Side-chain changes in a minibinder against a phage terminase subunit

The starting design was a 92-residue minibinder that lay with its first helix against the target, a P27 family phage terminase small subunit. Every structure and binding outcome described here came from computation, and none was measured.

Target sequence: MKKPSLSEIEQSLIEQLEQMGASVDFYKSLVSDYLFYEKQERKMQADIRKRGLTYMAVSAVGKEYEKDNPSVKQAYMYNKQKFQILKDLGLSTDKVKNLDDDEEL

Starting design: SSQAERNEMIAQALINFINYDPPDDPVWYGKNLAVFFKDVGVDSPLGIRVLKRFGAAIVKLFGDSPEKLERVYSHLNPELAKALKKYMREAQ

Computed backbone of the complex, before any changes:
Amino acid sequence: MKKPSLSEIEQSLIEQLEQMGASVDFYKSLVSDYLFYEKQERKMQADIRKRGLTYMAVSAVGKEYEKDNPSVKQAYMYNKQKFQILKDLGLSTDKVKNLDDDEEL
Amino acid sequence: SSQAERNEMIAQALINFINYDPPDDPVWYGKNLAVFFKDVGVDSPLGIRVLKRFGAAIVKLFGDSPEKLERVYSHLNPELAKALKKYMREAQ
Repeated sequence: MKKPSLSEIEQSLIEQLEQMGASVDFYKSLVSDYLFYEKQERKMQADIRKRGLTYMAVSAVGKEYEKDNPSVKQAYMYNKQKFQILKDLGLSTDKVKNLDDDEEL
Repeated sequence: SSQAERNEMIAQALINFINYDPPDDPVWYGKNLAVFFKDVGVDSPLGIRVLKRFGAAIVKLFGDSPEKLERVYSHLNPELAKALKKYMREAQ
């Protein structure tokens, strides 16, 4: 249940790239982008925990209404970007720590 | 975005909570199941995926407490409760 740290994820990605015989320096920007999206996804998940899937907003005429929390869509999009990067790196989600639970998307 | 895409985004958020930051309040589970399944069929592929994850989590967190389980079920219509209990049995 405990999420790995960003450093642990980075190390797992580097180890898998090295096992493939890939130059870590060649893929450095993609690894950095993966870690950025992981961090942003975690920020969106924290906001969803704090505010929920929806929150009360006020319309132009002053009436309260229930509005979707935009962090739900943003977390989803960051998650998809992470999987695209794994595909670009030639890695499966099974080889990267803590990713098996997203396979149902 | 379509209704199907919106349902996928909500399902991902709920599953992410279950996987990484599971609430320990049975009411959270009952209320979110009830809301999600207003627009999603219990026999749909997405519905089955969500029910399996919720079922496993509910068994793990509340399986030894009939009182807590009742706090989950009290938010559910009979069809949804039946479907949830099916996947809870599969998780055991």

Along that helix, binder R6 formed a salt bridge with target D68, while binder M9 and Q12 rested on the target helix bearing Y76. Binder L14 met target L53, F17 lay against target I48 and R49, and Y20 reached target K3. In the following loop, binder D21 paired with target R49.

The first round made the change F17->E, replacing the ring that covered target I48 and R49. The prediction classed it as strongly affinity-reducing. No reliable pose emerged, perhaps because a carboxylate is costly to bury beside an isoleucine.

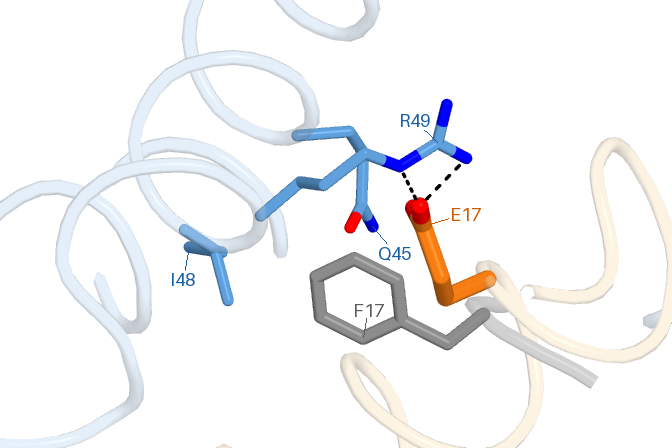
F17->E near target Q45, I48 and R49, with the old side chain gray, the new one orange and target residues blue. These views use one predicted model apiece and draw its polar contacts as dashes; the text goes by what most predictions agree on, which may be fewer bonds.

F17->D replaced the same ring with a shorter acid. Set against the starting design, its predicted binding was inferior. The pose was again uncertain, suggesting that any attraction to target R49 could not repay the lost nonpolar contact.

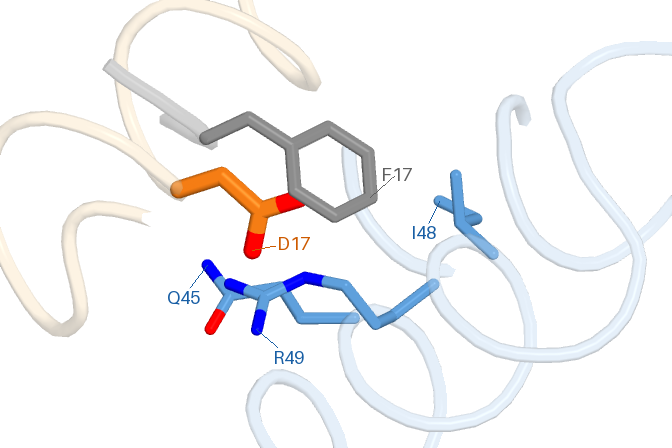
F17->D beside target Q45, I48 and R49.

Next came I10->L, at a first-helix residue that only grazed target L53 and V72. This binder was predicted to bind more strongly and became the working design. Leucine packed against both residues, probably because its branch lies farther from the backbone. Binder Q12 also traded packing for a hydrogen bond to target N79, and binder F17 and P23 gained contact with target Q45 and R49, respectively.

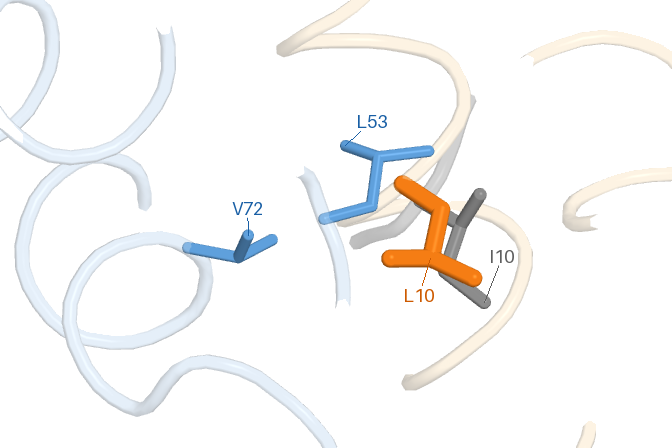
I10->L beside target L53 and V72.

A13->V enlarged a residue one turn along that skimmed target Q45, I48, L53 and V72. The modelled hold on the target was stronger, and the change was kept. Valine settled against target V72 and Y76, apparently filling spare room. Binder W28 gained a hydrogen bond to the backbone of target I48, while Y20 eased away from target K3.

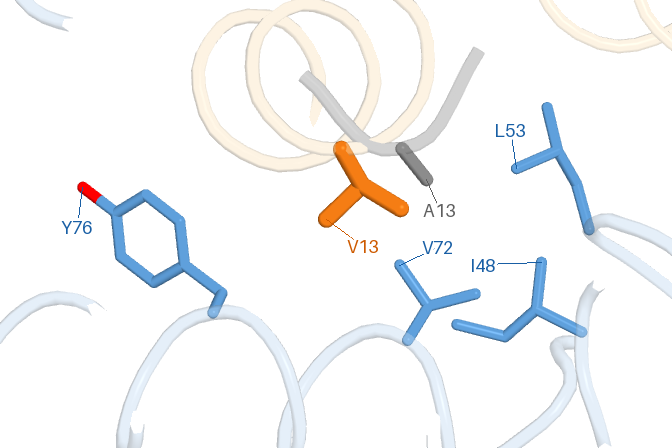
A13->V among target I48, L53, V72 and Y76.

Y20->F removed the hydroxyl from a ring lightly touching target M1 and K3. It was expected to leave binding about as tight and was not adopted. The ring now met target L99, and the hydroxyl seemed dispensable.

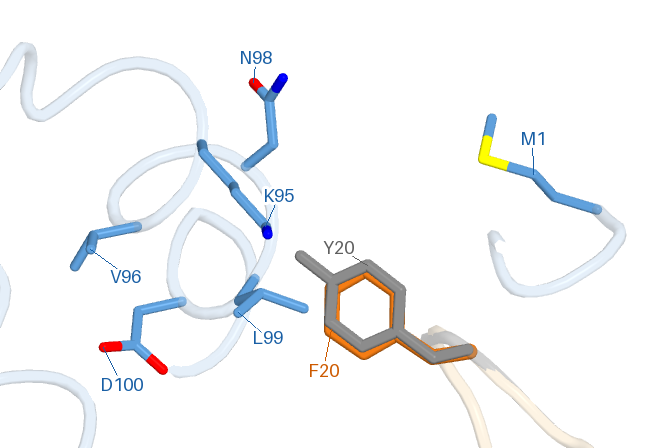
Y20->F with target M1, L99 and neighboring residues.

F17->Y added a hydroxyl to the ring lying on target Q45, I48 and R49. Carrying it, the binder was predicted to attach far less firmly. Tyrosine kept those contacts and hydrogen-bonded to the backbone of target Q45, but the pose shifted, and binder W28 and N32 lost their bonds to the target backbone. Accommodating the longer side chain probably displaced the second helix.

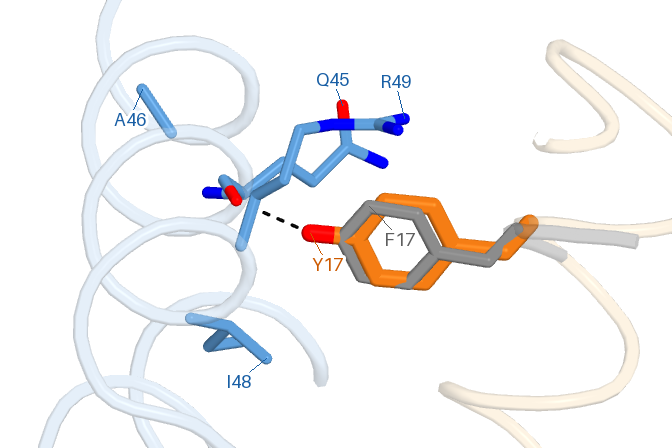
F17->Y beside target Q45, A46, I48 and R49.

I15->Y altered a first-helix residue that brushed E104 in the target's tail. It was classed as roughly neutral for predicted affinity and set aside. Tyrosine found no lasting partner, as might be expected at the rim of an interface.

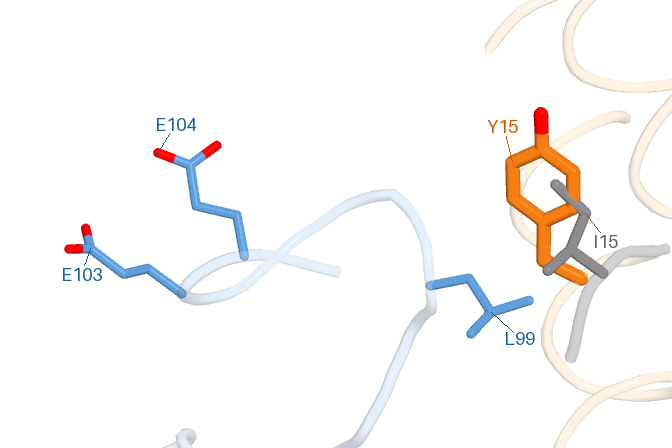
I15->Y near target L99, E103 and E104.

P22->D replaced a loop proline in faint contact with target R49. Against the working design, its computed binding was far inferior. Aspartate only grazed target M1 and R49, and binder P23 lost its packing on the latter. Proline's rigidity may have held the loop in shape.

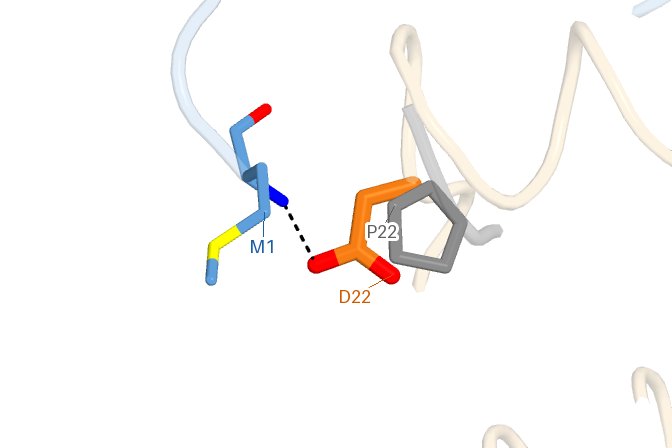
P22->D with target M1.

V35->Q was evaluated in the second helix, where valine rested on target L53. This binder was predicted to bind more weakly. Glutamine hydrogen-bonded to target T54 and the backbone of L53 and T54, and its packing moved to T54. The new bonds probably failed to offset the cost of shedding water and losing a hydrophobic contact.

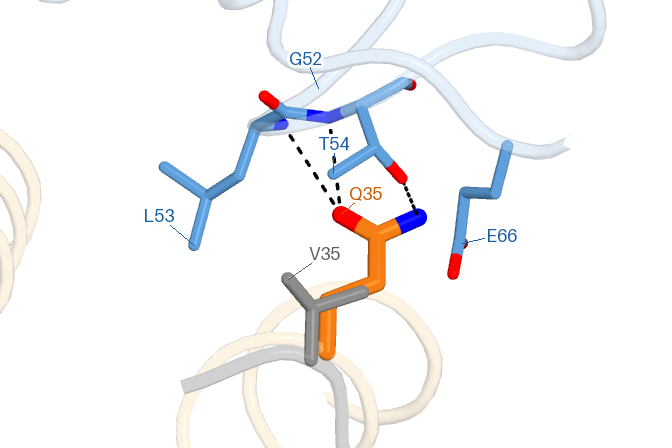
V35->Q beside target G52, L53, T54 and E66.

R49->I changed the binder's own R49, in the third helix, which had touched target E104 at the start but now lacked a steady partner. The modelled hold was essentially unchanged, and arginine stayed. Isoleucine reached target L105, a terminal residue perhaps too mobile to offer much.

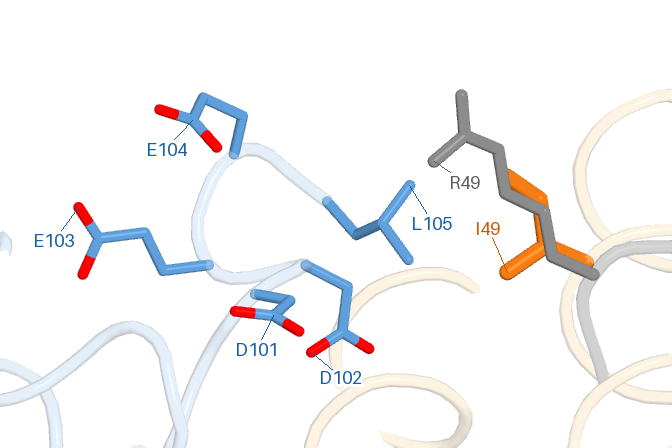
Binder R49->I near target residues D101 through L105.

I15->V shortened the residue that brushed target E104. By prediction it left binding about as tight, and it was not retained. Valine packed against target L105, again suggesting that the tail contributed little.

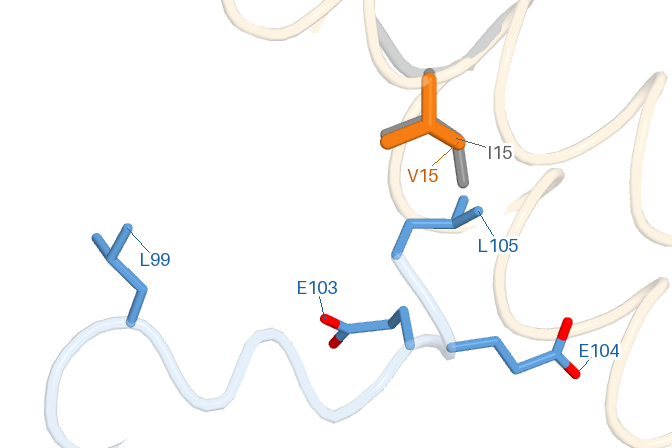
I15->V near target L99, E103, E104 and L105.

M9->L replaced a first-helix methionine spanning target V72, K73 and Y76. With it, the binder was expected to attach far less firmly. Leucine no longer reached target K73, binder Q12 lost its packing on target Y76, and binder V13 came off target V72 and Y76. Methionine's long, flexible chain apparently helped its neighbors seat as well.

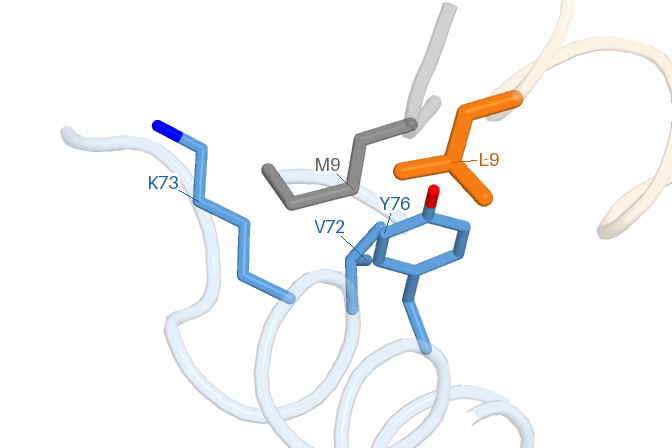
M9->L against target V72, K73 and Y76.

N32->L removed a second-helix amide that lay against target L53 and hydrogen-bonded to its backbone. The computation classed it as affinity-reducing. Leucine kept the packing but could not make the bond, and binder W28 lost its bond to target I48. A bulky nonpolar group may have shielded the target backbone from water without supplying a partner.

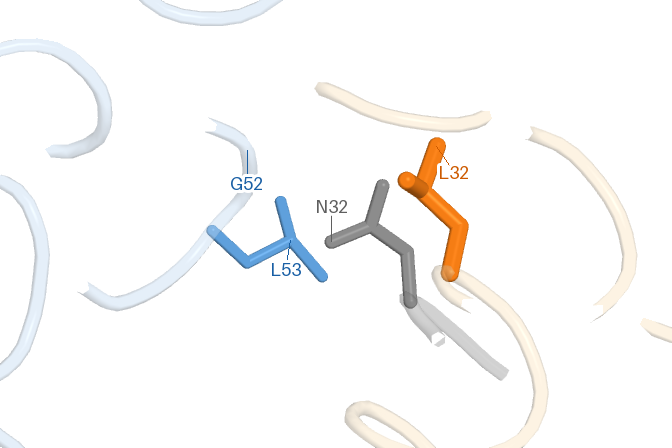
N32->L beside target G52 and L53.

N16->L changed a first-helix residue on the fringe of target E41, Q45 and N79. Its predicted binding was practically indistinguishable from that of the working design, which stood. Leucine packed against target N79 and L99, but these contacts seemed to bring no net benefit.

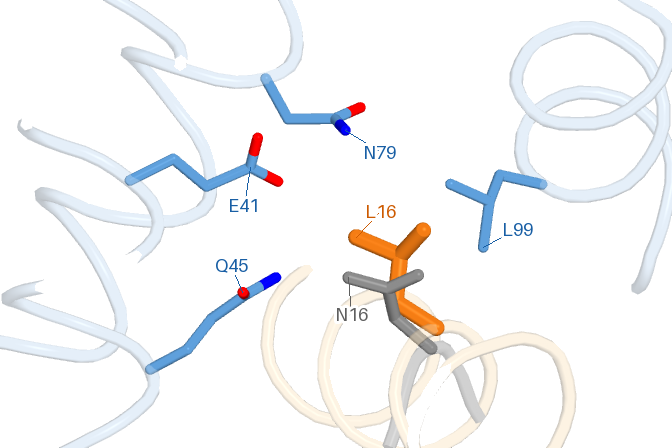
N16->L among target E41, Q45, N79 and L99.

D21->W was evaluated in the loop, where aspartate held target R49 by a salt bridge and a backbone hydrogen bond. This binder was computed to bind more weakly. Tryptophan kept the backbone bond and spread over target K3, Q45, A46 and R49, yet the lost charge pair was probably worth more.

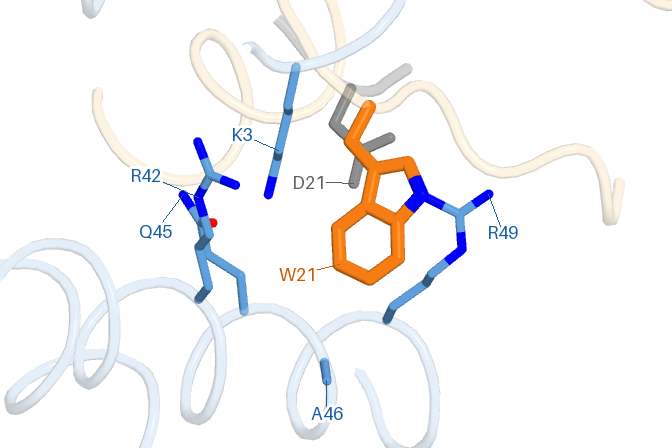
D21->W near target K3, R42, Q45, A46 and R49.

N32->A cut back the side chain bonded to the backbone of target L53. The predicted hold was about the same, and asparagine remained. Alanine scarcely reached that leucine, and binder W28 again lost its bond to target I48. Both bonds thus appeared expendable, pointing to bulk as the likelier trouble with N32->L.

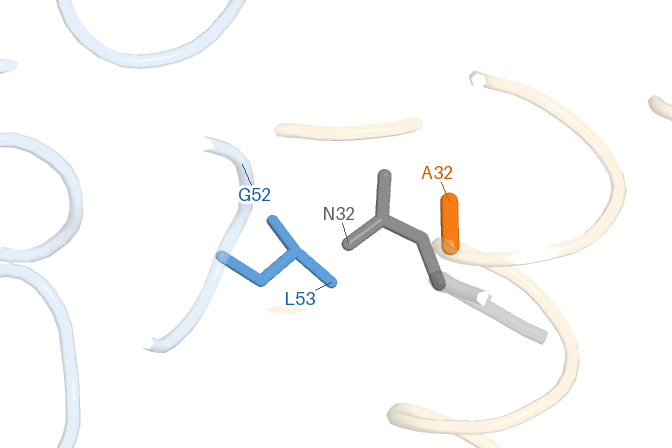
N32->A beside target G52 and L53.

F17->V put a small branched residue in place of the ring on target Q45, I48 and R49. It was predicted to leave the binder bound more tightly and joined the working design. Valine still packed against target Q45 and I48, while binder Y20 gained packing on target K3 and Q45, and D21 on target R49. A compact nonpolar group may have let these neighbors draw closer.

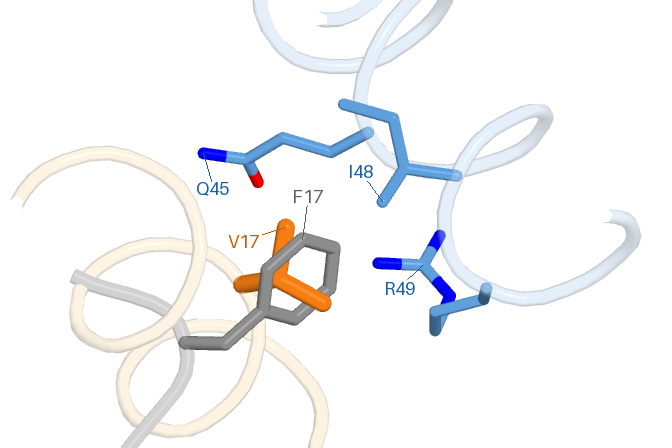
F17->V beside target Q45, I48 and R49.

V27->E placed a charge at a second-helix position with no lasting target contact. Carrying it, the binder was expected to attach with similar firmness, and valine stayed. Glutamate also found no partner and presumably remained in water.

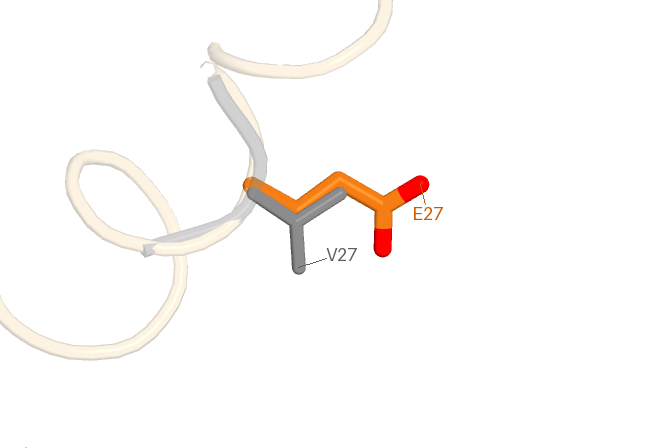
V27->E, with no target residue near enough to be drawn.

V17->H introduced a polar ring where valine met target Q45 and I48. The prediction classed it as strongly affinity-reducing. Histidine kept both contacts and hydrogen-bonded to the backbone of target Q45, but binder Y20 lost its packing on target K3 and Q45, and D21 its packing on target R49. Size and polarity together probably outweighed the added bond.

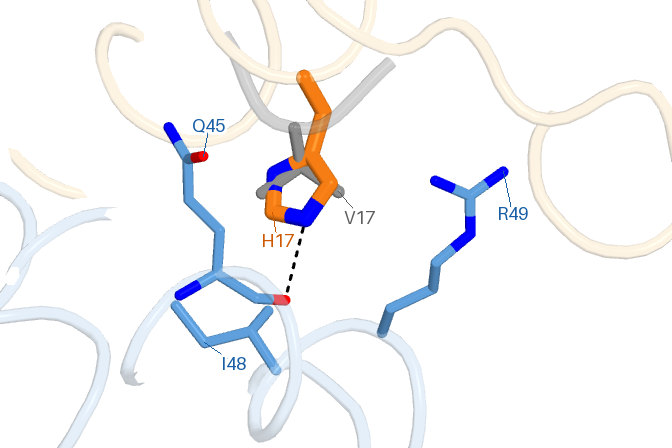
V17->H beside target Q45, I48 and R49.

The best design overall carried I10->L + A13->V + F17->V and was predicted to bind far better than the start, with a confidently modelled interface.

Final design: SSQAERNEMLAQVLINVINYDPPDDPVWYGKNLAVFFKDVGVDSPLGIRVLKRFGAAIVKLFGDSPEKLERVYSHLNPELAKALKKYMREAQ

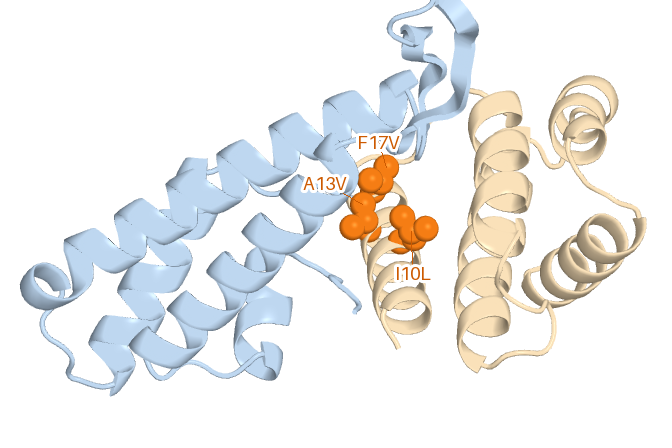
The final complex, with the target pale blue, the binder pale orange and the side chains that differ from the start as orange spheres.

The predictions favored closely fitted nonpolar side chains along the binder's first helix: flexible M9 and compact V13 against the target helix bearing Y76, L14 on target L53, and small V17 on target Q45 and I48. Leucine was preferred at binder position 10, although its direct packing did not persist in the final model. Around this core, the favored design kept salt bridges from binder R6 to target D68 and from D21 to target K3 and R49, with P22 in the binder's loop and hydrophobic V35 on target L53.

The choices to avoid in the binder, by these predictions, were acids or polar rings at position 17, leucine at 9 or 32, tryptophan at 21, aspartate at 22 and glutamine at 35. Contacts with the target's tail brought no clear gain, and new hydrogen bonds did not help where they came at the expense of existing packing.